# Designing a minibinder for a TlpA family disulfide reductase

A tryptophan in a surface loop marks this site, offering a broad aromatic face beside acidic residues and proline-rich, largely nonpolar loops. The target is a TlpA family protein disulfide reductase from Aliikangiella, and the binder is a helical protein of 75 residues. Nothing here is measured: every structure and every effect on binding is a computed prediction.

Target sequence: MIVNQSDKQKNFTQIRKTIAYKFTLILFMNALFLAGCSQNGEFMLMNGEKRSLDDYQGSWVVVNFWAEWCAPCLEEVPELNKIHGTSADQPIQVIGVSFDPLENQQITAIINKWKIKYPVMASDPVPILPFGLPAQLPTNYLINPQGEVVEKLIGKQSAETILKAIGRTKNKN

Starting binder: MYEERLRIFKTPDFRRFALENLEAFERRLEAKERFLRKYERRSGRSYRRYREWLEYYYAQKYVFDEIIAEADAEQ

Here is the predicted structure of the unmutated complex.
Amino acid sequence: MIVNQSDKQKNFTQIRKTIAYKFTLILFMNALFLAGCSQNGEFMLMNGEKRSLDDYQGSWVVVNFWAEWCAPCLEEVPELNKIHGTSADQPIQVIGVSFDPLENQQITAIINKWKIKYPVMASDPVPILPFGLPAQLPTNYLINPQGEVVEKLIGKQSAETILKAIGRTKNKN
Amino acid sequence: MYEERLRIFKTPDFRRFALENLEAFERRLEAKERFLRKYERRSGRSYRRYREWLEYYYAQKYVFDEIIAEADAEQ
Repeated sequence: MIVNQSDKQKNFTQIRKTIAYKFTLILFMNALFLAGCSQNGEFMLMNGEKRSLDDYQGSWVVVNFWAEWCAPCLEEVPELNKIHGTSADQPIQVIGVSFDPLENQQITAIINKWKIKYPVMASDPVPILPFGLPAQLPTNYLINPQGEVVEKLIGKQSAETILKAIGRTKNKN
Repeated sequence: MYEERLRIFKTPDFRRFALENLEAFERRLEAKERFLRKYERRSGRSYRRYREWLEYYYAQKYVFDEIIAEADAEQ
């Protein structure tokens, strides 16, 4: 019975409209979910302050992974001390994070022994960061003033190499 | 065991530190295990990062045990 071809076309058009609206809503909700629900890190500093990387917007952030047994990590500390709290086009902040889970007393002892002058994350609670543990040490993640991870610097860095990395990445939006 | 996760510990720096601090490092491995067990029950949103630490802990322990065995064989 072919009585309702006009009705089938109207129903098909209405179904396509409804699917299109639902598809558009799903895309908007997925986009909001993907873009808006992601925290840009959550960690505690050794001074007891809870922070996220979003708290550092307006600054370049160098997140430095180290381990007690890593000799080039120790050698890097004076260079990180030099750059922390200085400026390129924006302020530069260094934050250390132990590759190994350590108790606060162990971290404090290493900070004192290595003469670390920049903030260091506690291992407890476990830092939540937008990147995993590195496969090599030291590794420095460079985060721009907009809170985006723009570079992974594998191996020992100097103040100069970090400033060069900032220079080449600040022109990327 | 992941080969990539072993590689970070298969270095002269790690071997030297382990041999220079043998008993203290063994106690540090045990403390790390206790730390990780604490988080096994509380690892909600941080579960994936806890798993990374656990995998690296096992890789670290494996390499440390090899270093001890090699040192014992050299005596």

Binder helices 1 and 2 gather around target Trp69, helix 3 runs past target Asp100 and Asp124, and helix 4 lies along the target loop from Val126 to Pro134. Each candidate is compared with its parent, the best design so far.

## Candidate 1: p.Gln60Leu

Predicted binding strength for the p.Gln60Leu variant seems lower than for the parent, which stays. Gln60, on binder helix 4, grazes target Trp69 and Asp100, while leucine only brushes Asp100. Trading an amide for a hydrocarbon beside a carboxylate, with no packing gained, may explain the decline.

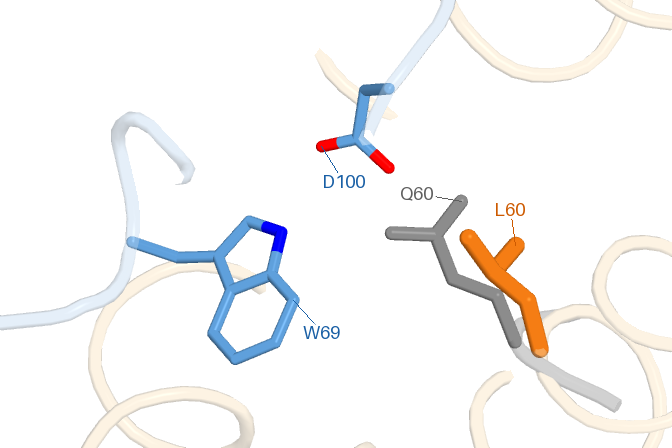
The p.Gln60Leu edit beside target Trp69 and Asp100, with the old side chain gray, the new one orange and target residues blue. In every panel, a dashed line is a polar contact in that particular model; a bond that most other predictions lack is treated as absent in the text.

## Candidate 2: p.Ile8Phe, p.Arg49Leu and p.Gln60Lys

For this variant, predicted binding deteriorates sharply, and the parent stays. On binder helix 1, Phe8 keeps the isoleucine's target partners: Trp69, Phe99, Ala135, Gln136 and Leu137. On helix 4, Leu49 packs more widely than arginine but cannot hydrogen-bond to the backbone of target Phe131. Binder Lys60 pairs with target Asp100, while binder Lys32 loses its salt bridge there. No single edit can be blamed.

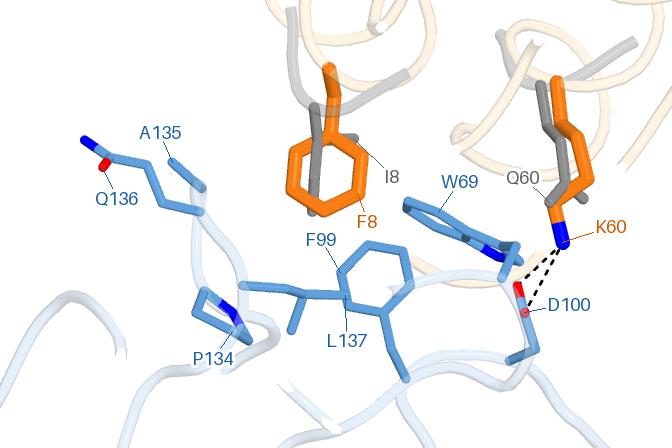
The p.Ile8Phe and p.Gln60Lys edits with target Trp69, Phe99, Asp100 and Leu137.

## Candidate 3: p.Gln60Arg

The p.Gln60Arg variant's computed affinity sinks below the parent's, so the edit is dropped. Like glutamine, arginine only skims target Trp69 and Asp100, and it forms no salt bridge. Elsewhere, binder Phe35 gains target Val126 and binder Asp13 leaves target Ala71. Opposite charges evidently need not pair just because they are near.

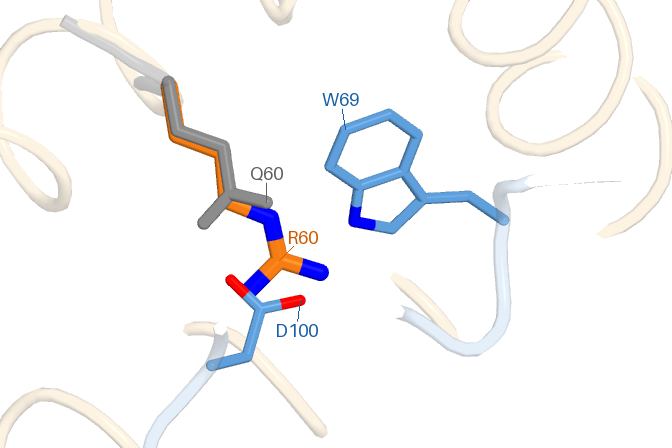
The p.Gln60Arg edit near target Trp69 and Asp100.

## Candidate 4: p.Arg45Gln

With p.Arg45Gln in place, the binder appears to match the parent in predicted binding, and the parent is retained. This helix 4 position exchanges a salt bridge with target Glu42 for packing against target Ile128. Either the bridge is worth little or the new contact compensates.

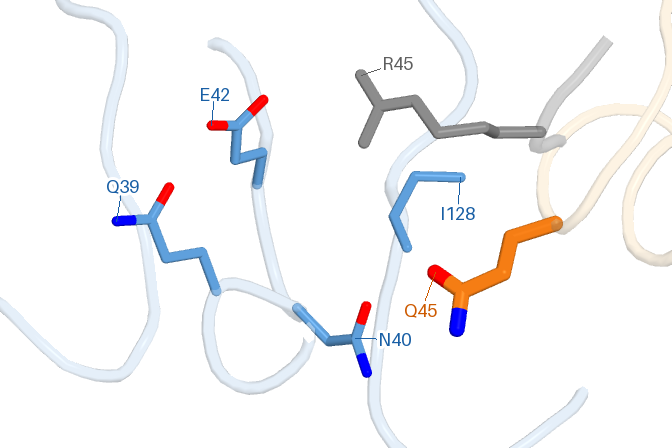
The p.Arg45Gln edit with target Glu42 and Ile128.

## Candidate 5: p.Asp13Ser, p.Tyr56Glu and p.Gln60Met

Modelled binding strength for this variant seems far lower than for the parent, which stays. No reliable bound arrangement emerges, so only the old contacts can guide us. Binder Asp13 rests on target Ala71, and binder Tyr56 lies against target Phe99 and Leu133 while hydrogen-bonding to the Pro134 backbone. Putting a carboxylate on that nonpolar patch is a plausible cause, though the other edits may contribute.

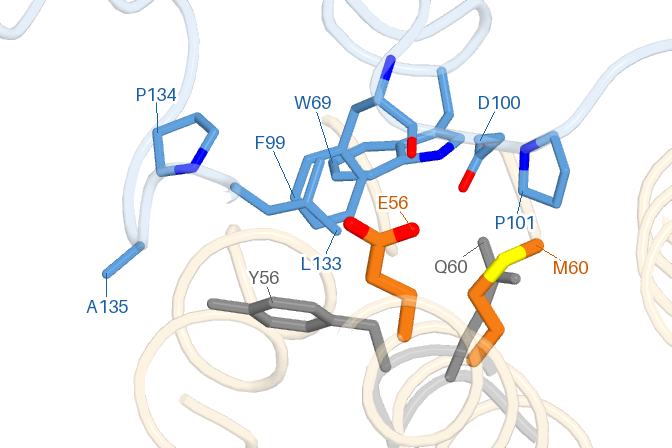
The p.Tyr56Glu and p.Gln60Met edits, laid onto the parent's pose, near target Trp69, Phe99, Asp100 and Leu133.

## Candidate 6: p.Phe14Ile

For the p.Phe14Ile variant, predicted binding deteriorates greatly, and the edit is discarded. Both side chains, on binder helix 2, contact target Trp69, so the partners alone do not explain the loss. A flat phenyl ring may fit the indole, or support the binder's fold, better than branched isoleucine.

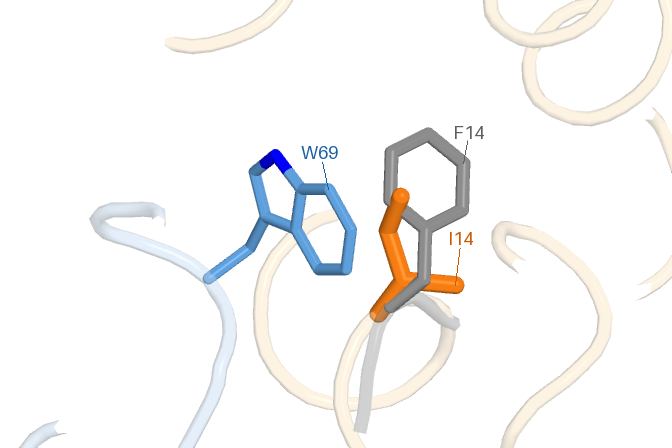
The p.Phe14Ile edit against target Trp69.

## Candidate 7: p.Arg49Glu

The p.Arg49Glu variant's computed affinity probably stays level with the parent's, and the parent continues. Binder Arg49 lies on target Val126 and hydrogen-bonds to the Phe131 backbone, whereas glutamate merely grazes Ile128. Binder Trp53 also loses its hydrogen bond to the target Phe99 backbone. Tolerance of a charge reversal suggests that these interactions add little.

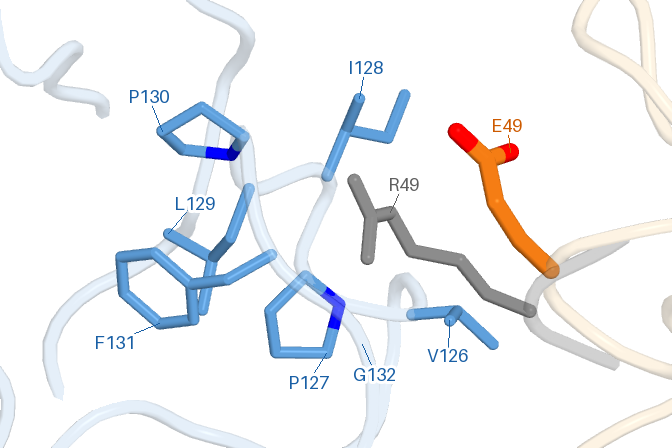
The p.Arg49Glu edit beside the target loop from Val126 to Gly132.

## Candidate 8: p.Glu52Arg

With p.Glu52Arg in place, the binder is predicted to underperform the parent, which stays. Glu52, on binder helix 4, fits against target Gly132 and Leu133 and hydrogen-bonds to the Leu133 backbone. Arginine hardly reaches Leu133. A carboxylate can accept a hydrogen bond from a backbone amide and a guanidinium cannot, which may account for the difference.

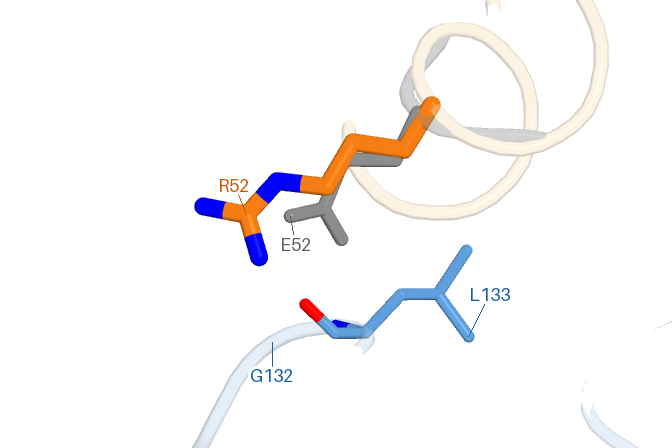
The p.Glu52Arg edit with target Gly132 and Leu133.

## Candidate 9: p.Ile8Phe and p.Lys32Tyr

Predicted binding strength for this pair seems lower than for the parent, so neither edit advances. Binder Phe8 again keeps the isoleucine's partners. On helix 3, Tyr32 replaces the lysine's salt bridge to target Asp100 with packing on Asp100 and Pro101. Binder Arg28 takes over that bridge, but contacts with target Ala71 and Gly132 lapse. The two edits' effects cannot be separated here.

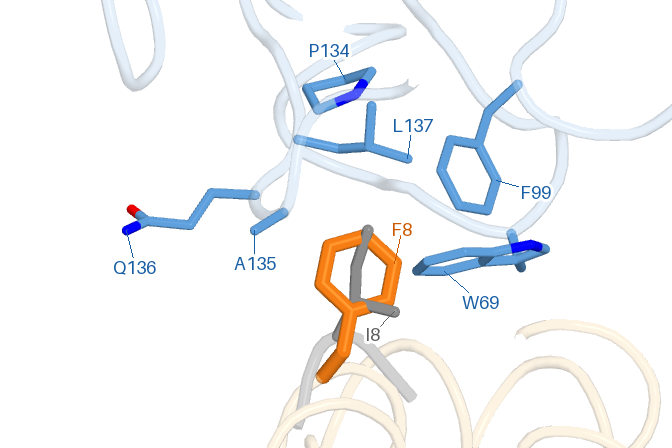
The p.Ile8Phe edit among target Trp69, Phe99 and Pro134 to Leu137.

## Candidate 10: p.Phe25Met, p.Trp53Tyr and p.Tyr56Phe

For this variant, predicted binding improves, and it becomes the parent. On binder helix 3, Met25 gives up a faint contact with target Trp69. On helix 4, Tyr53 covers less than tryptophan but retains target Pro101 and Leu133, while Phe56 retains Phe99 and Leu133. Both positions lose their hydrogen bonds to the target backbone.

Meanwhile, binder Arg34 pairs with target Glu103, and binder Phe35 reaches target Val126. Smaller rings may let the helices settle better, but the gain belongs to the three edits together.

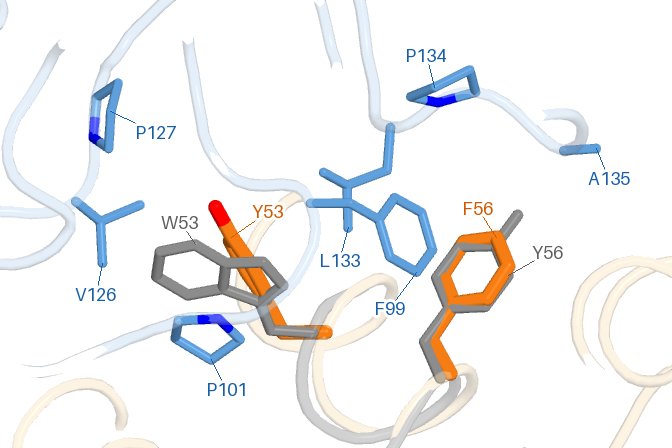
The p.Trp53Tyr and p.Tyr56Phe edits against target Phe99, Pro101 and Leu133.

## Candidate 11: p.Phe14Tyr and p.Arg28Pro

This variant's modelled affinity sinks far below the parent's, and both edits are dropped. Binder Tyr14 still meets target Trp69. Binder Pro28 loses the arginine's salt bridge to target Glu68 and only brushes Leu102 and Gln106. Proline may also distort helix 3, and the added hydroxyl at position 14 may be unwelcome.

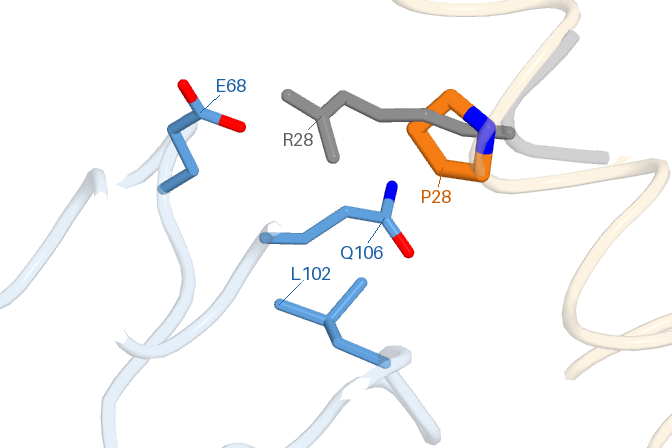
The p.Arg28Pro edit with target Glu68, Leu102 and Gln106.

## Candidate 12: p.Ile8Val, p.Glu52Pro and p.Tyr53Asn

With these edits in place, the binder is predicted to underperform the parent badly, and the parent stays. The complex cannot be placed with confidence. Valine shortens the side chain facing target Trp69 and Phe99, proline threatens helix 4, and asparagine removes the ring covering target Pro101 and Leu133. Any of these could matter.

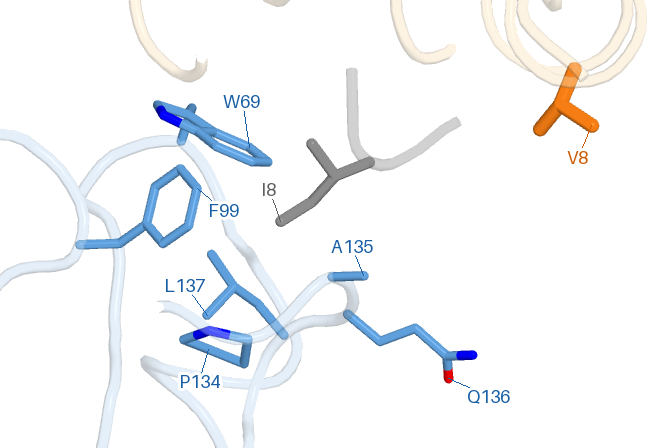
The p.Ile8Val edit, laid onto the parent's pose, near target Trp69, Phe99 and Leu137.

## Candidate 13: p.Phe9Ala and p.Tyr53Phe

Computed binding strength for this pair seems far lower than for the parent, which is kept. Again no dependable pose appears. Binder Phe9, on helix 1, spans target Trp69 and Phe99, which alanine is too short to do. Losing that ring looks more disruptive than losing the hydroxyl of binder Tyr53, but neither edit is tested alone.

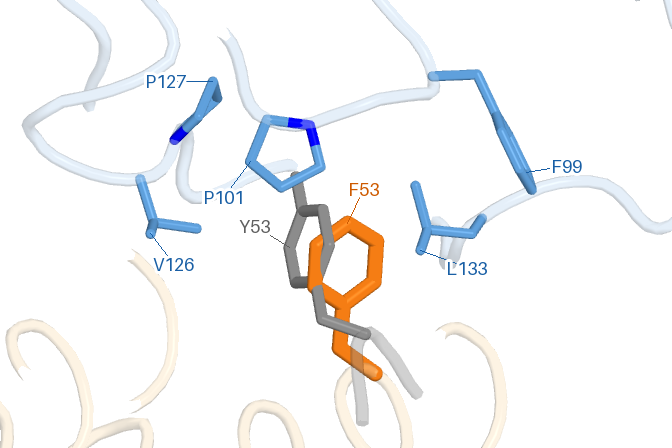
The p.Tyr53Phe edit, laid onto the parent's pose, near target Phe99, Pro101 and Leu133.

## Candidate 14: p.Lys32Tyr

For the p.Lys32Tyr variant, predicted binding improves, and the edit is carried forward. Binder Lys32 touches target Asp100 and Pro101 and forms a salt bridge with the former. Tyrosine keeps only the proline contact, while binder Gln60 now hydrogen-bonds to target Asp100. Aromatic rings often pack well on proline, which may outweigh the lost bridge. Candidate 9 carries the same edit with another parent and a companion edit, so context seems to matter.

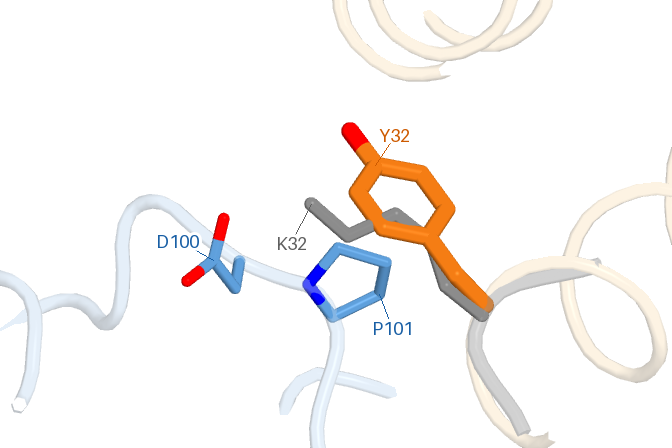
The p.Lys32Tyr edit beside target Asp100 and Pro101.

## Candidate 15: p.Arg28Lys

The p.Arg28Lys variant's predicted affinity rises above the parent's, making it the new parent. This helix 3 residue keeps its contact with target Leu102 but moves its salt bridge from Glu68 to Asp100. Lysine may supply the countercharge that Asp100 loses with p.Lys32Tyr.

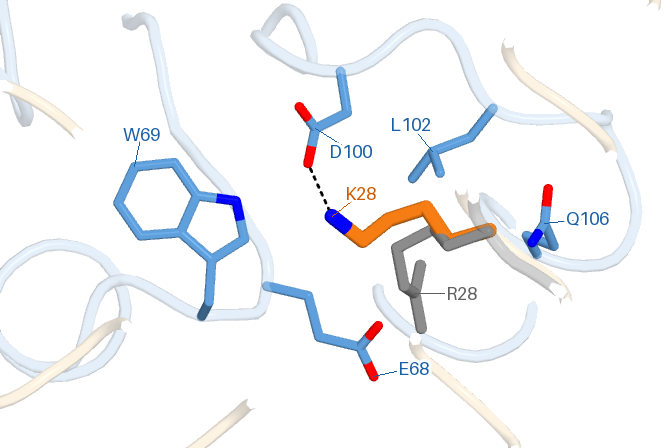
The p.Arg28Lys edit among target Glu68, Trp69, Asp100 and Leu102.

## Candidate 16: p.Ile8Phe

With p.Ile8Phe alone in place, the binder appears to match the parent in modelled binding, so isoleucine stays. The ring meets the same target residues, including Trp69, Phe99 and Leu137, while binder Tyr39 loses hydrogen bonds to target Asp124 and the Val126 backbone. Extra bulk seems tolerated in this parent, without net benefit.

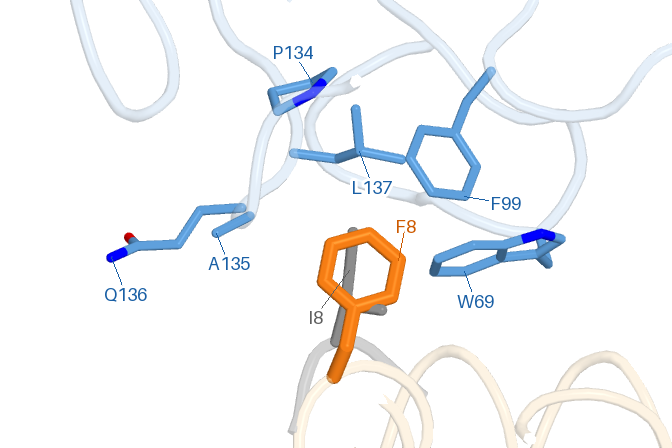
The p.Ile8Phe edit with target Trp69, Phe99, Ala135, Gln136 and Leu137.

## Candidate 17: p.Phe17Ala

Predicted binding strength for the p.Phe17Ala variant seems far lower than for the parent, which stays. Phe17, on binder helix 2, lies against target Glu68 and Trp69, and with alanine no trustworthy pose remains. This single edit suggests that the ring anchors the interface, supports the binder's fold, or both.

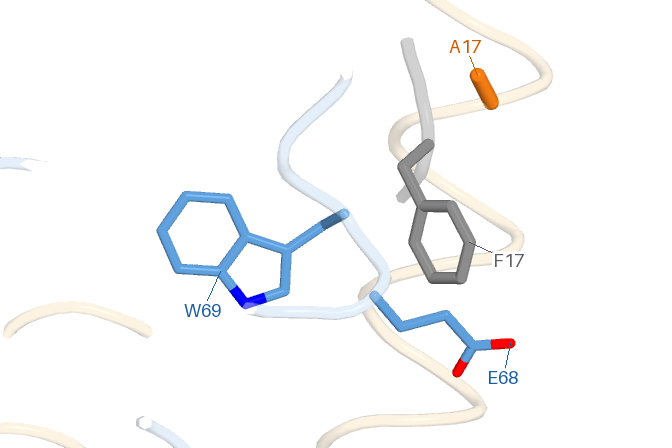
The p.Phe17Ala edit, laid onto the parent's pose, beside target Glu68 and Trp69.

## Candidate 18: p.Ser46Val and p.Gln60Phe

For this variant, predicted binding improves, and both edits are kept. On binder helix 4, Ser46 has no stable target partner in the parent, whereas valine packs against target Val126. Binder Phe60 surrenders the hydrogen bond to target Asp100 and only grazes it and Trp69. Binder Lys28 shifts its salt bridge to target Glu68 and gains Trp69. Added nonpolar packing may help, but neither edit can take sole credit.

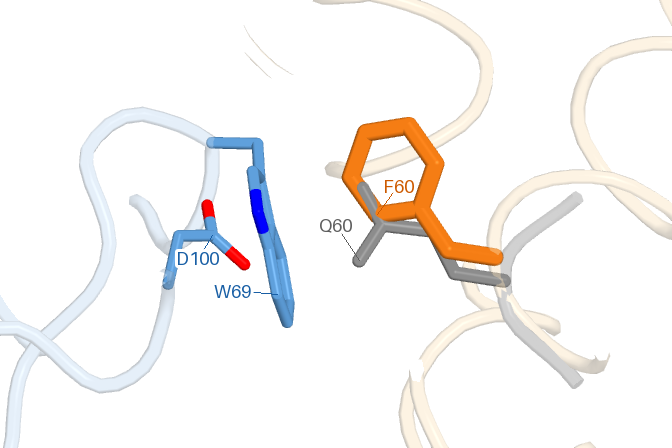
The p.Gln60Phe edit near target Trp69 and Asp100.

## The resulting design

Candidate 18 is the best overall, with a confidently modelled interface and predicted binding far better than at the start. It carries p.Phe25Met, p.Arg28Lys, p.Lys32Tyr, p.Ser46Val, p.Trp53Tyr, p.Tyr56Phe and p.Gln60Phe.

Final binder: MYEERLRIFKTPDFRRFALENLEAMERKLEAYERFLRKYERRSGRVYRRYREYLEFYYAFKYVFDEIIAEADAEQ

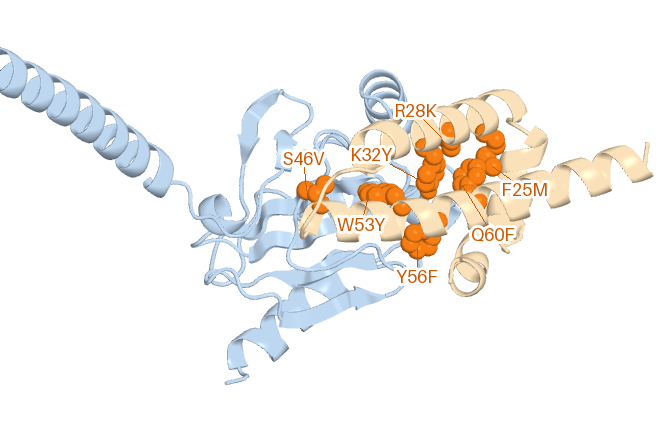
The whole final complex, with the target pale blue, the binder pale orange and side chains that differ from the start as orange spheres.

## What this target wants

The predictions favor a nonpolar cluster around target Trp69 and Phe99, with isoleucine or phenylalanine at binder position 8 and phenylalanines at 9, 14 and 17. Single edits support the last two most directly. Binder Tyr32, Tyr53 and Phe56 extend the aromatic cover over target Pro101 and Leu133, and Val46 with Phe60 is favored as a pair.

Among polar residues, the predictions favor binder Lys28 near target Glu68 and Asp100, and a hydrogen-bond acceptor such as binder Glu52 at the target Leu133 backbone. Binder positions 45 and 49 appear more tolerant.

They argue against replacing the rings around target Trp69 with smaller side chains, and against arginine at binder position 52 or leucine or arginine at 60. Helical prolines, and polar replacements for the rings at 53 and 56, also look risky, although they appear only alongside other edits.